The target is a RelE/ParE family toxin from a type II toxin-antitoxin system of Nocardia.

Target sequence: MRLEFAKAELRSLWESEAFRINGLAPETVTAFRRKVQLLEAASSEMELRNFRSLNLEKLKGDRQGQYSIRLTRKWRLILQFETDDIGRTVLILELCDYH

Its site combines helical residues, including Lys35, Gln37, Leu38 and Ala41, with a loop carrying Phe51, Arg52 and Ser53, and the basic side chains Arg70 and Arg73.

The first template was a 94-residue helical minibinder: MDKKLEKLIEKIEKYIEKMLPKVQKVLEEFEKNGSVSEDRIQFVEEVLDGFILGAIQLKRESKNEKDKGKVDELLKELEKIIKRFKRILEMLTQ

Modelled complex:
């Protein structure tokens, strides 16, 4: 899928190996880059279900229409999916501390 | 053969060599103990996703390759590994 980022720091984290976010552990950065690679490789959210390590979940309530994937035990990535004339896009919204 | 494709093939082959023994060890622990930790299950899930990604990338990088003999052989091996790992995960999560 085409990747879009709601926050410039997340785009920079994906696009630059040297970019760092204060307070984000190296293992979480590695997981972010690995899991975003899976998002890029898939054609749709349906194909993301083939990647079991993502633990793709549809969110409810105030986040209805949004999804999450697992990065680590503590961190999830919040997603939204959109379709346009070119195809399917995943919008990467934010990192969320899971507790 | 394109250099990018050759590097991808080598990366996938090294990944197979590295990860198959590690997952076999998880399976042996399961057979001995009757269960494995959630961390071991998550490890197998991560490894499986790596094989699925490799197969997708290999298909995309080889779509214009005229001689696909080695590529087709590696894809068949990956599909067998993916099928086997899905069965392993079913066993581990019963």

Each round altered the template, the best design at that point. All structures and binding effects here were computed, not measured.

Round 1 tried Glu45→Gln + Glu46→His in the binder's second helix. Glu45 lay against the target's Arg52 and Ser53, while Glu46 touched Ser53 and formed a salt bridge with target Lys35. Predicted binding was much weaker, and the pair was dropped. The bridge vanished, Gln45 touched only Arg52, and binder Leu89 lost contact with that arginine. The missing charge pair may have mattered, though neither change was isolated.

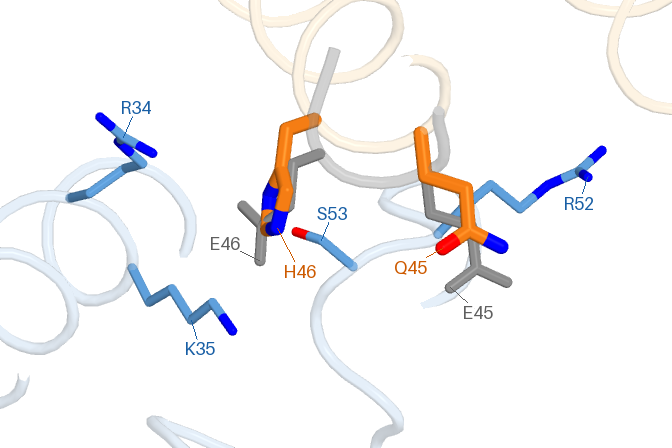
Glu45→Gln + Glu46→His, with old side chains gray, new ones orange, and target Arg34, Lys35, Arg52 and Ser53 blue. In every panel, a dashed line is a polar contact in that particular model; the text follows the consensus of the predictions, so the two can differ.

Round 2 made Glu45→Lys, reversing the charge beside the target's Arg52 and Ser53. Predicted affinity was higher, and this became the template. Lysine kept both contacts, and binder Gln42 gained a hydrogen bond to the Ser53 backbone. That bond may explain the gain, since charge alone would argue against lysine near an arginine.

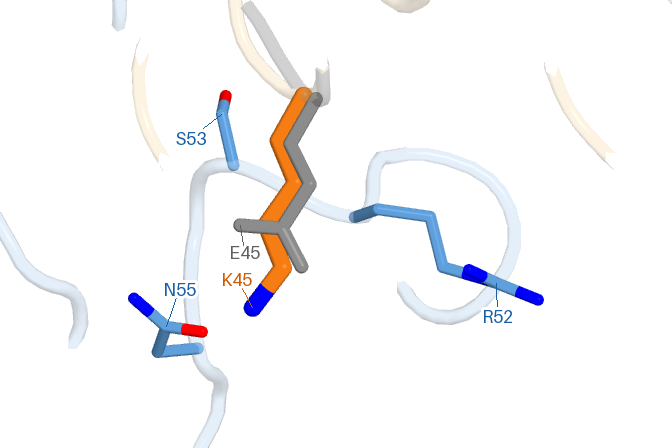
Glu45→Lys beside target Arg52, Ser53 and Asn55.

Round 3 combined Lys45→Met + Gln57→Leu in the second helix. Lys45 rested on target Arg52 and Ser53, and Gln57 grazed target Gln37. The pair was predicted to be harmless but was not kept. Met45 held the same contacts, while Leu57 made no lasting ones, suggesting that position 45 did not need a positive charge.

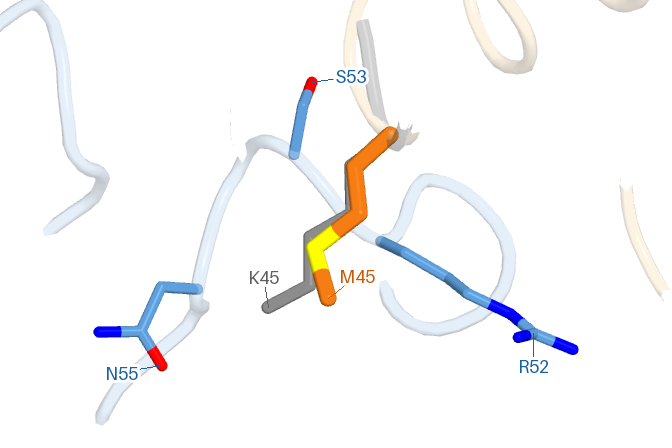
Lys45→Met beside target Arg52, Ser53 and Asn55.

In round 4, Asp39→Ser + Arg60→His altered opposite ends of that helix. Asp39 had a salt bridge to target Arg73, and Arg60 a hydrogen bond to the backbone of target Ala41. Predicted binding was weaker, so the template stood. Neither replacement held a contact, plausibly because serine lacks the charge and histidine the reach.

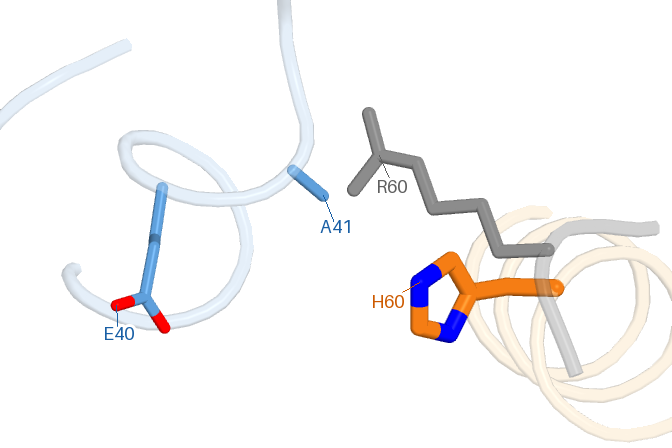
Arg60→His near target Glu40 and Ala41.

Round 5 made Met91→Ile at a third-helix position with no stable target contact. Predicted affinity was essentially unchanged, and methionine stayed. Isoleucine also remained clear of the target.

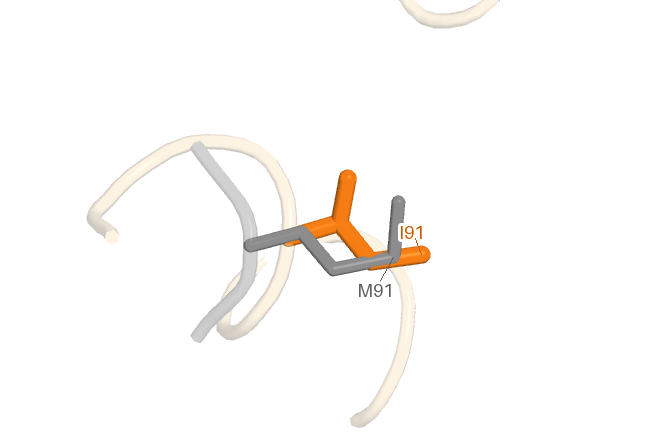
Met91→Ile, with no target residue close enough to draw.

Round 6 tried Glu46→Tyr + Asp49→Glu. Glu46 paired with target Lys35 and touched Ser53. Asp49, a turn along the helix, sat against the target's Phe51 and Ser53, hydrogen bonding to the backbone of Arg52 and Ser53 and to the serine side chain. The pair was predicted to be very harmful and was discarded. The binder could not be placed reliably, so its new contacts are unknown. Both replacements are larger and may have disrupted a closely fitted polar network.

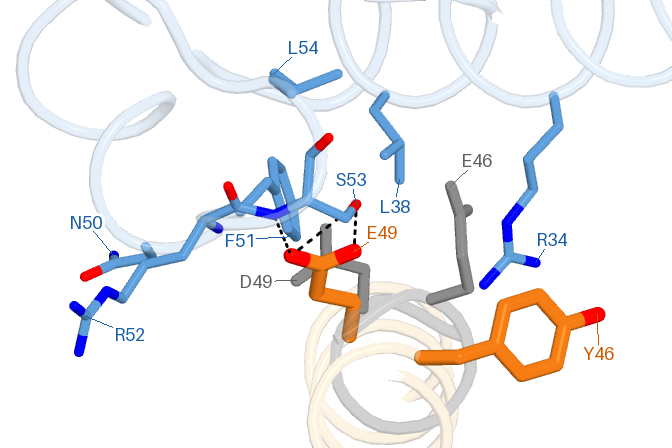
Glu46→Tyr + Asp49→Glu near target Arg34, Leu38, Phe51, Arg52 and Ser53.

Round 7 introduced Lys86→Ile in the third helix, where lysine had no persistent target contact. Predicted binding stayed about level, and the change was not adopted. Isoleucine only brushed target Arg52, apparently too lightly to matter.

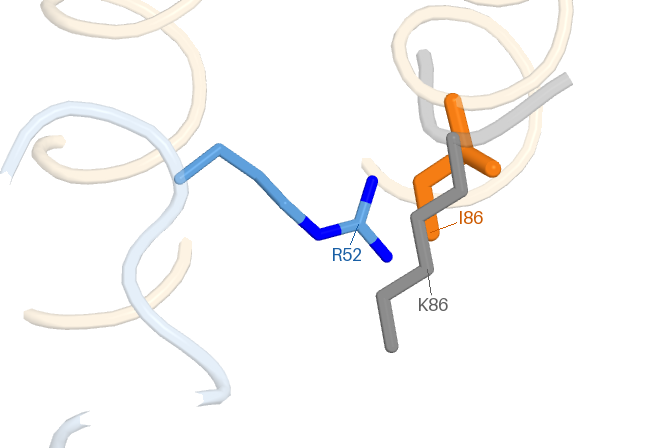
Lys86→Ile near target Arg52.

Round 8 paired Asp49→Asn + Arg60→Ser, replacing the residues hydrogen bonded to the target's Arg52–Ser53 loop segment and to its Ala41. Predicted affinity was far lower, and the template was retained. No dependable bound arrangement emerged. Asparagine is about aspartate's size but is neutral and swaps an acceptor for a donor, which might suit the loop poorly. Shortening residue 60 could also have contributed.

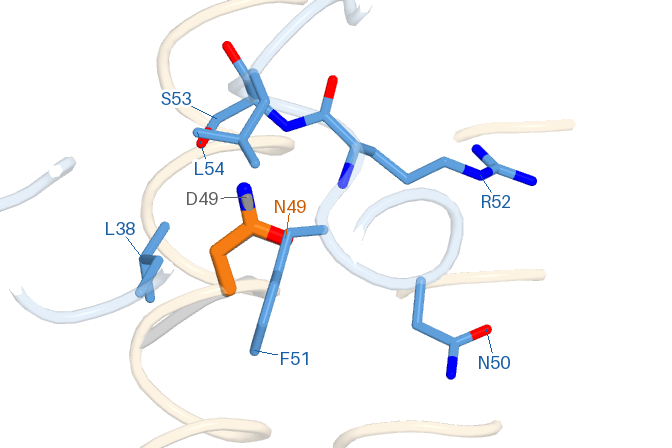
Asp49→Asn laid onto the earlier design's pose, near target Phe51, Arg52 and Ser53.

Round 9 made Gln42→Glu in the second helix. The glutamine hydrogen bonded to the target's Ser53 backbone and Asn55, and leaned on its Arg70. The change was predicted to be harmless, without earning a place in the template. Glutamate stayed against Arg70 and traded the hydrogen bonds for a salt bridge with it, seemingly an even exchange.

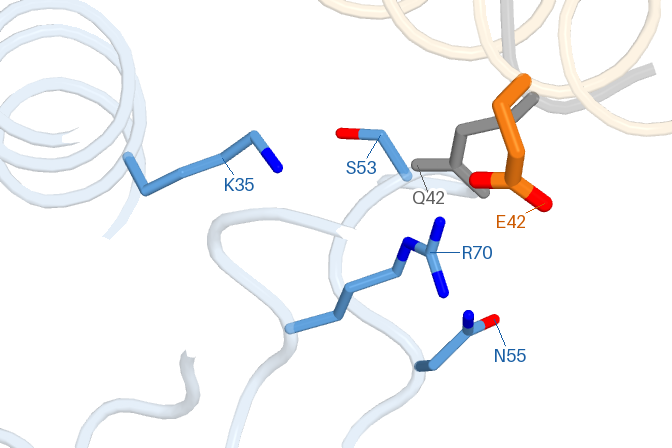
Gln42→Glu among target Lys35, Ser53, Asn55 and Arg70.

Round 10 tested Gln42→Glu + Glu46→Phe, replacing both that glutamine and the acid paired with target Lys35. Predicted binding was weaker, and neither change was kept. Glu42 again bridged to target Arg70, while Phe46 lay against target Arg34 and Lys35, and binder Asp49 gained contact with target Arg52. Because Gln42→Glu alone had been neutral, the loss probably came from position 46, where aromatic packing seemed a poor substitute for a salt bridge.

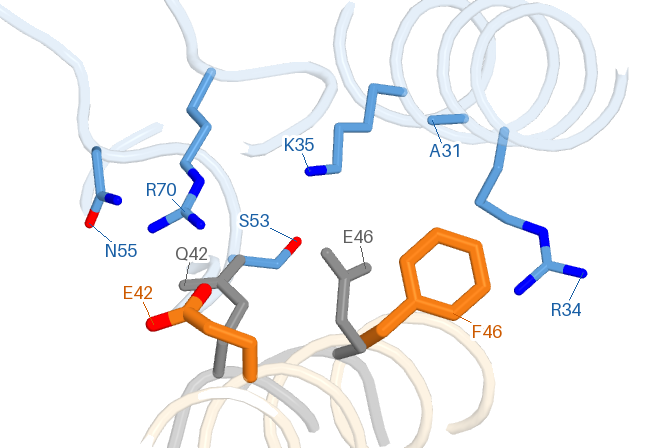
Gln42→Glu + Glu46→Phe near target Arg34, Lys35, Ser53 and Arg70.

In round 11, Asp39→Glu lengthened the acid paired with target Arg73. Predicted affinity hardly moved, and aspartate remained. Glutamate made no consistent contact, so this bridge appeared dispensable. That hints, without proving it, that Arg60 was the greater loss in round 4.

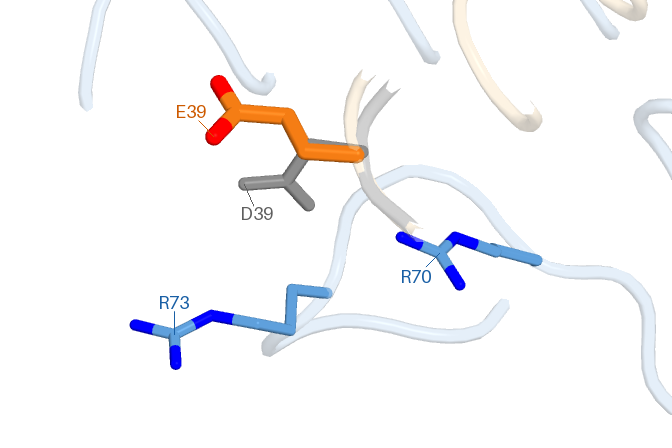
Asp39→Glu near target Arg70 and Arg73.

Round 12 made Asp49→Ile alone, at the residue hydrogen bonded to the target's Arg52 and Ser53. Predicted binding was far weaker, and the change was rejected. The variant had no trustworthy placement on the target. A branched hydrocarbon side chain cannot accept hydrogen bonds, and together with rounds 6 and 8, this suggests that the loop favors both aspartate's short reach and its charge.

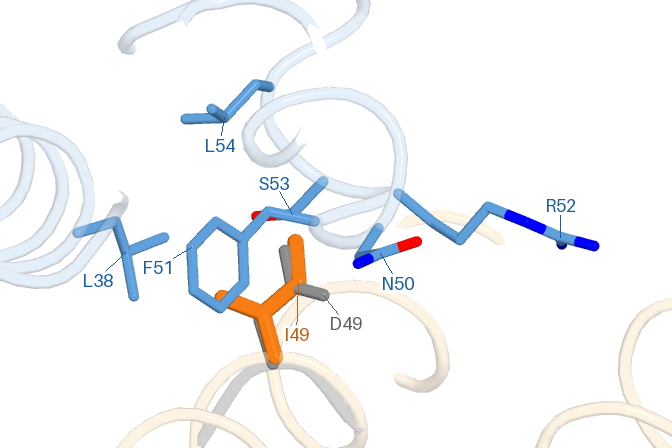
Asp49→Ile laid onto the earlier design's pose, near target Phe51, Arg52 and Ser53.

Round 13 combined Gln42→Tyr + Ile52→Leu in the second helix. Gln42 contacted the target's Ser53, Asn55 and Arg70, and Ile52 rested on its Phe51. The pair was predicted to be helpful and became the template. Tyr42 kept the Ser53 backbone bond, lost the one to Asn55, gained one to target Lys35, and lay against Ser53 and Arg70. Leu52 stayed on Phe51, while binder Asp49 lost its packing against Ser53 but kept its hydrogen bonds. Tyrosine's broad ring and hydroxyl may suit this polar patch, although a better leucine fit could also explain the gain.

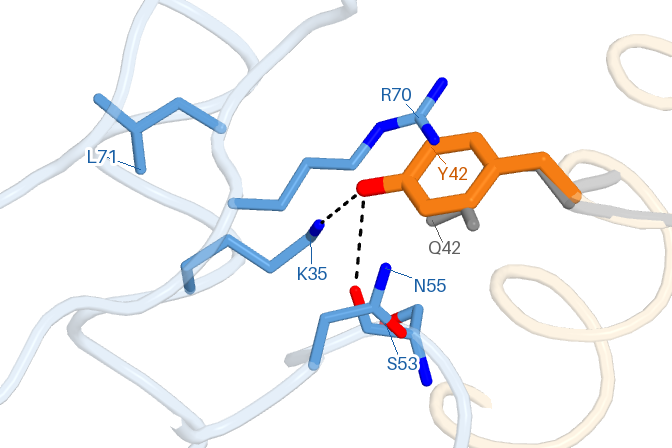
Gln42→Tyr among target Lys35, Ser53, Asn55 and Arg70.

Round 14 made Asn64→Glu in a binder loop, at a residue with no lasting target contact. Predicted binding was much the same, so the template stood. The new acid likewise found no partner on the target.

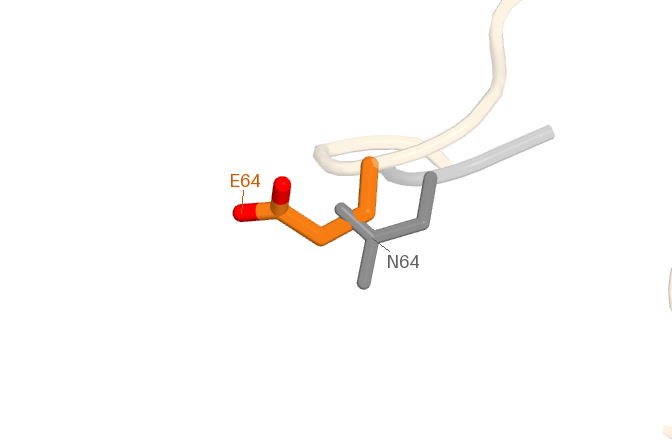
Asn64→Glu, with no target residue near enough to show.

Round 15 tried Lys14→Glu in the first helix, away from the interface. The reversal was predicted to be harmless and was not carried forward. Glutamate made no stable contact either, suggesting that distant negative charge does little for this basic site.

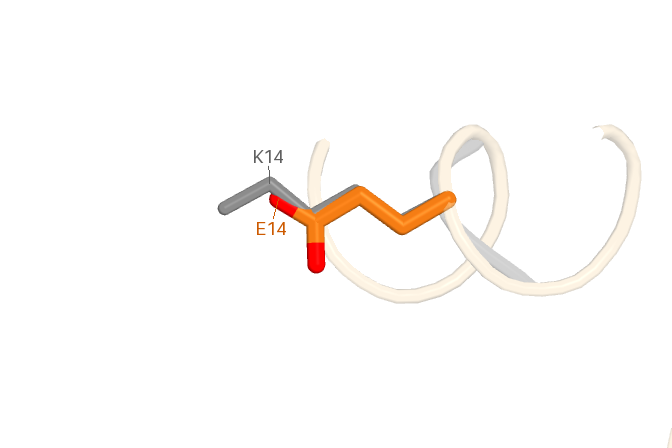
Lys14→Glu, with no target residue within drawing range.

Round 16 tested Asp39→Tyr + Leu53→Met. Asp39 paired with target Arg73, and Leu53, also in the second helix, nestled against target Gln37 and Leu38. Predicted affinity was much lower, and the pair was dropped. The binder adopted a different pose, with Tyr39 against target Arg33 and Arg34, its backbone hydrogen bonded to Gln37, and Met53 against target Arg52. Either change might have unsettled the original arrangement.

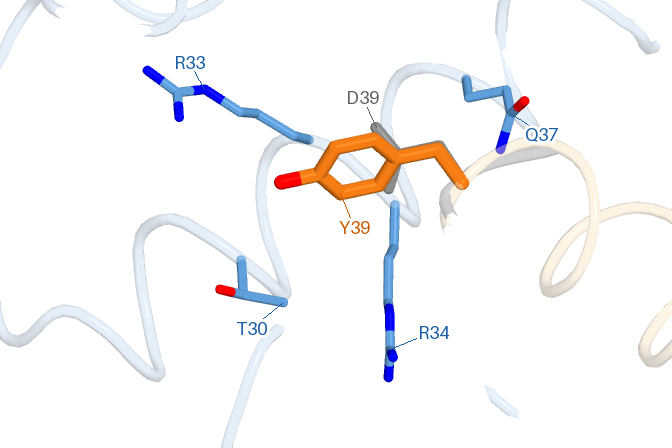
Asp39→Tyr near target Thr30, Arg33, Arg34 and Gln37, with the old binder laid onto the new pose.

The best design came from round 13 and carried Gln42→Tyr + Glu45→Lys + Ile52→Leu. It had a confidently modelled interface and stronger predicted binding than the starting design.

Final sequence: MDKKLEKLIEKIEKYIEKMLPKVQKVLEEFEKNGSVSEDRIYFVKEVLDGFLLGAIQLKRESKNEKDKGKVDELLKELEKIIKRFKRILEMLTQ

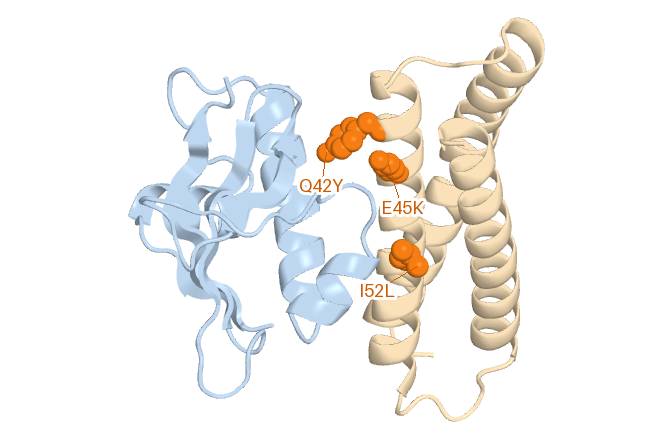
The final complex, with the target pale blue, the binder pale orange, and side chains that differ from the start as orange spheres.

For this target, the predictions favor an interface carried by one binder helix, with aspartate at 49 hydrogen bonding to the target's Arg52 and Ser53, and glutamate at 46 pairing with its Lys35. They prefer lysine to glutamate at 45, where methionine also appeared acceptable. Tyrosine at 42 and leucine at 52 were favored as a pair. In the final model, binder Leu52 and Ile56 covered target Phe51, binder Leu53 met target Gln37 and Leu38, and the long Arg60 reached the backbone of target Ala41. Binder Glu38 and Asp39 paired with target Arg70 and Arg73 respectively, though the latter bridge seemed optional.

The predictions argue most strongly against replacing Asp49, and also against putting a ring in place of Glu46. They suggest caution over shortening Arg60 or altering positions 39 and 53 together, and showed no benefit from the changes tried away from the interface.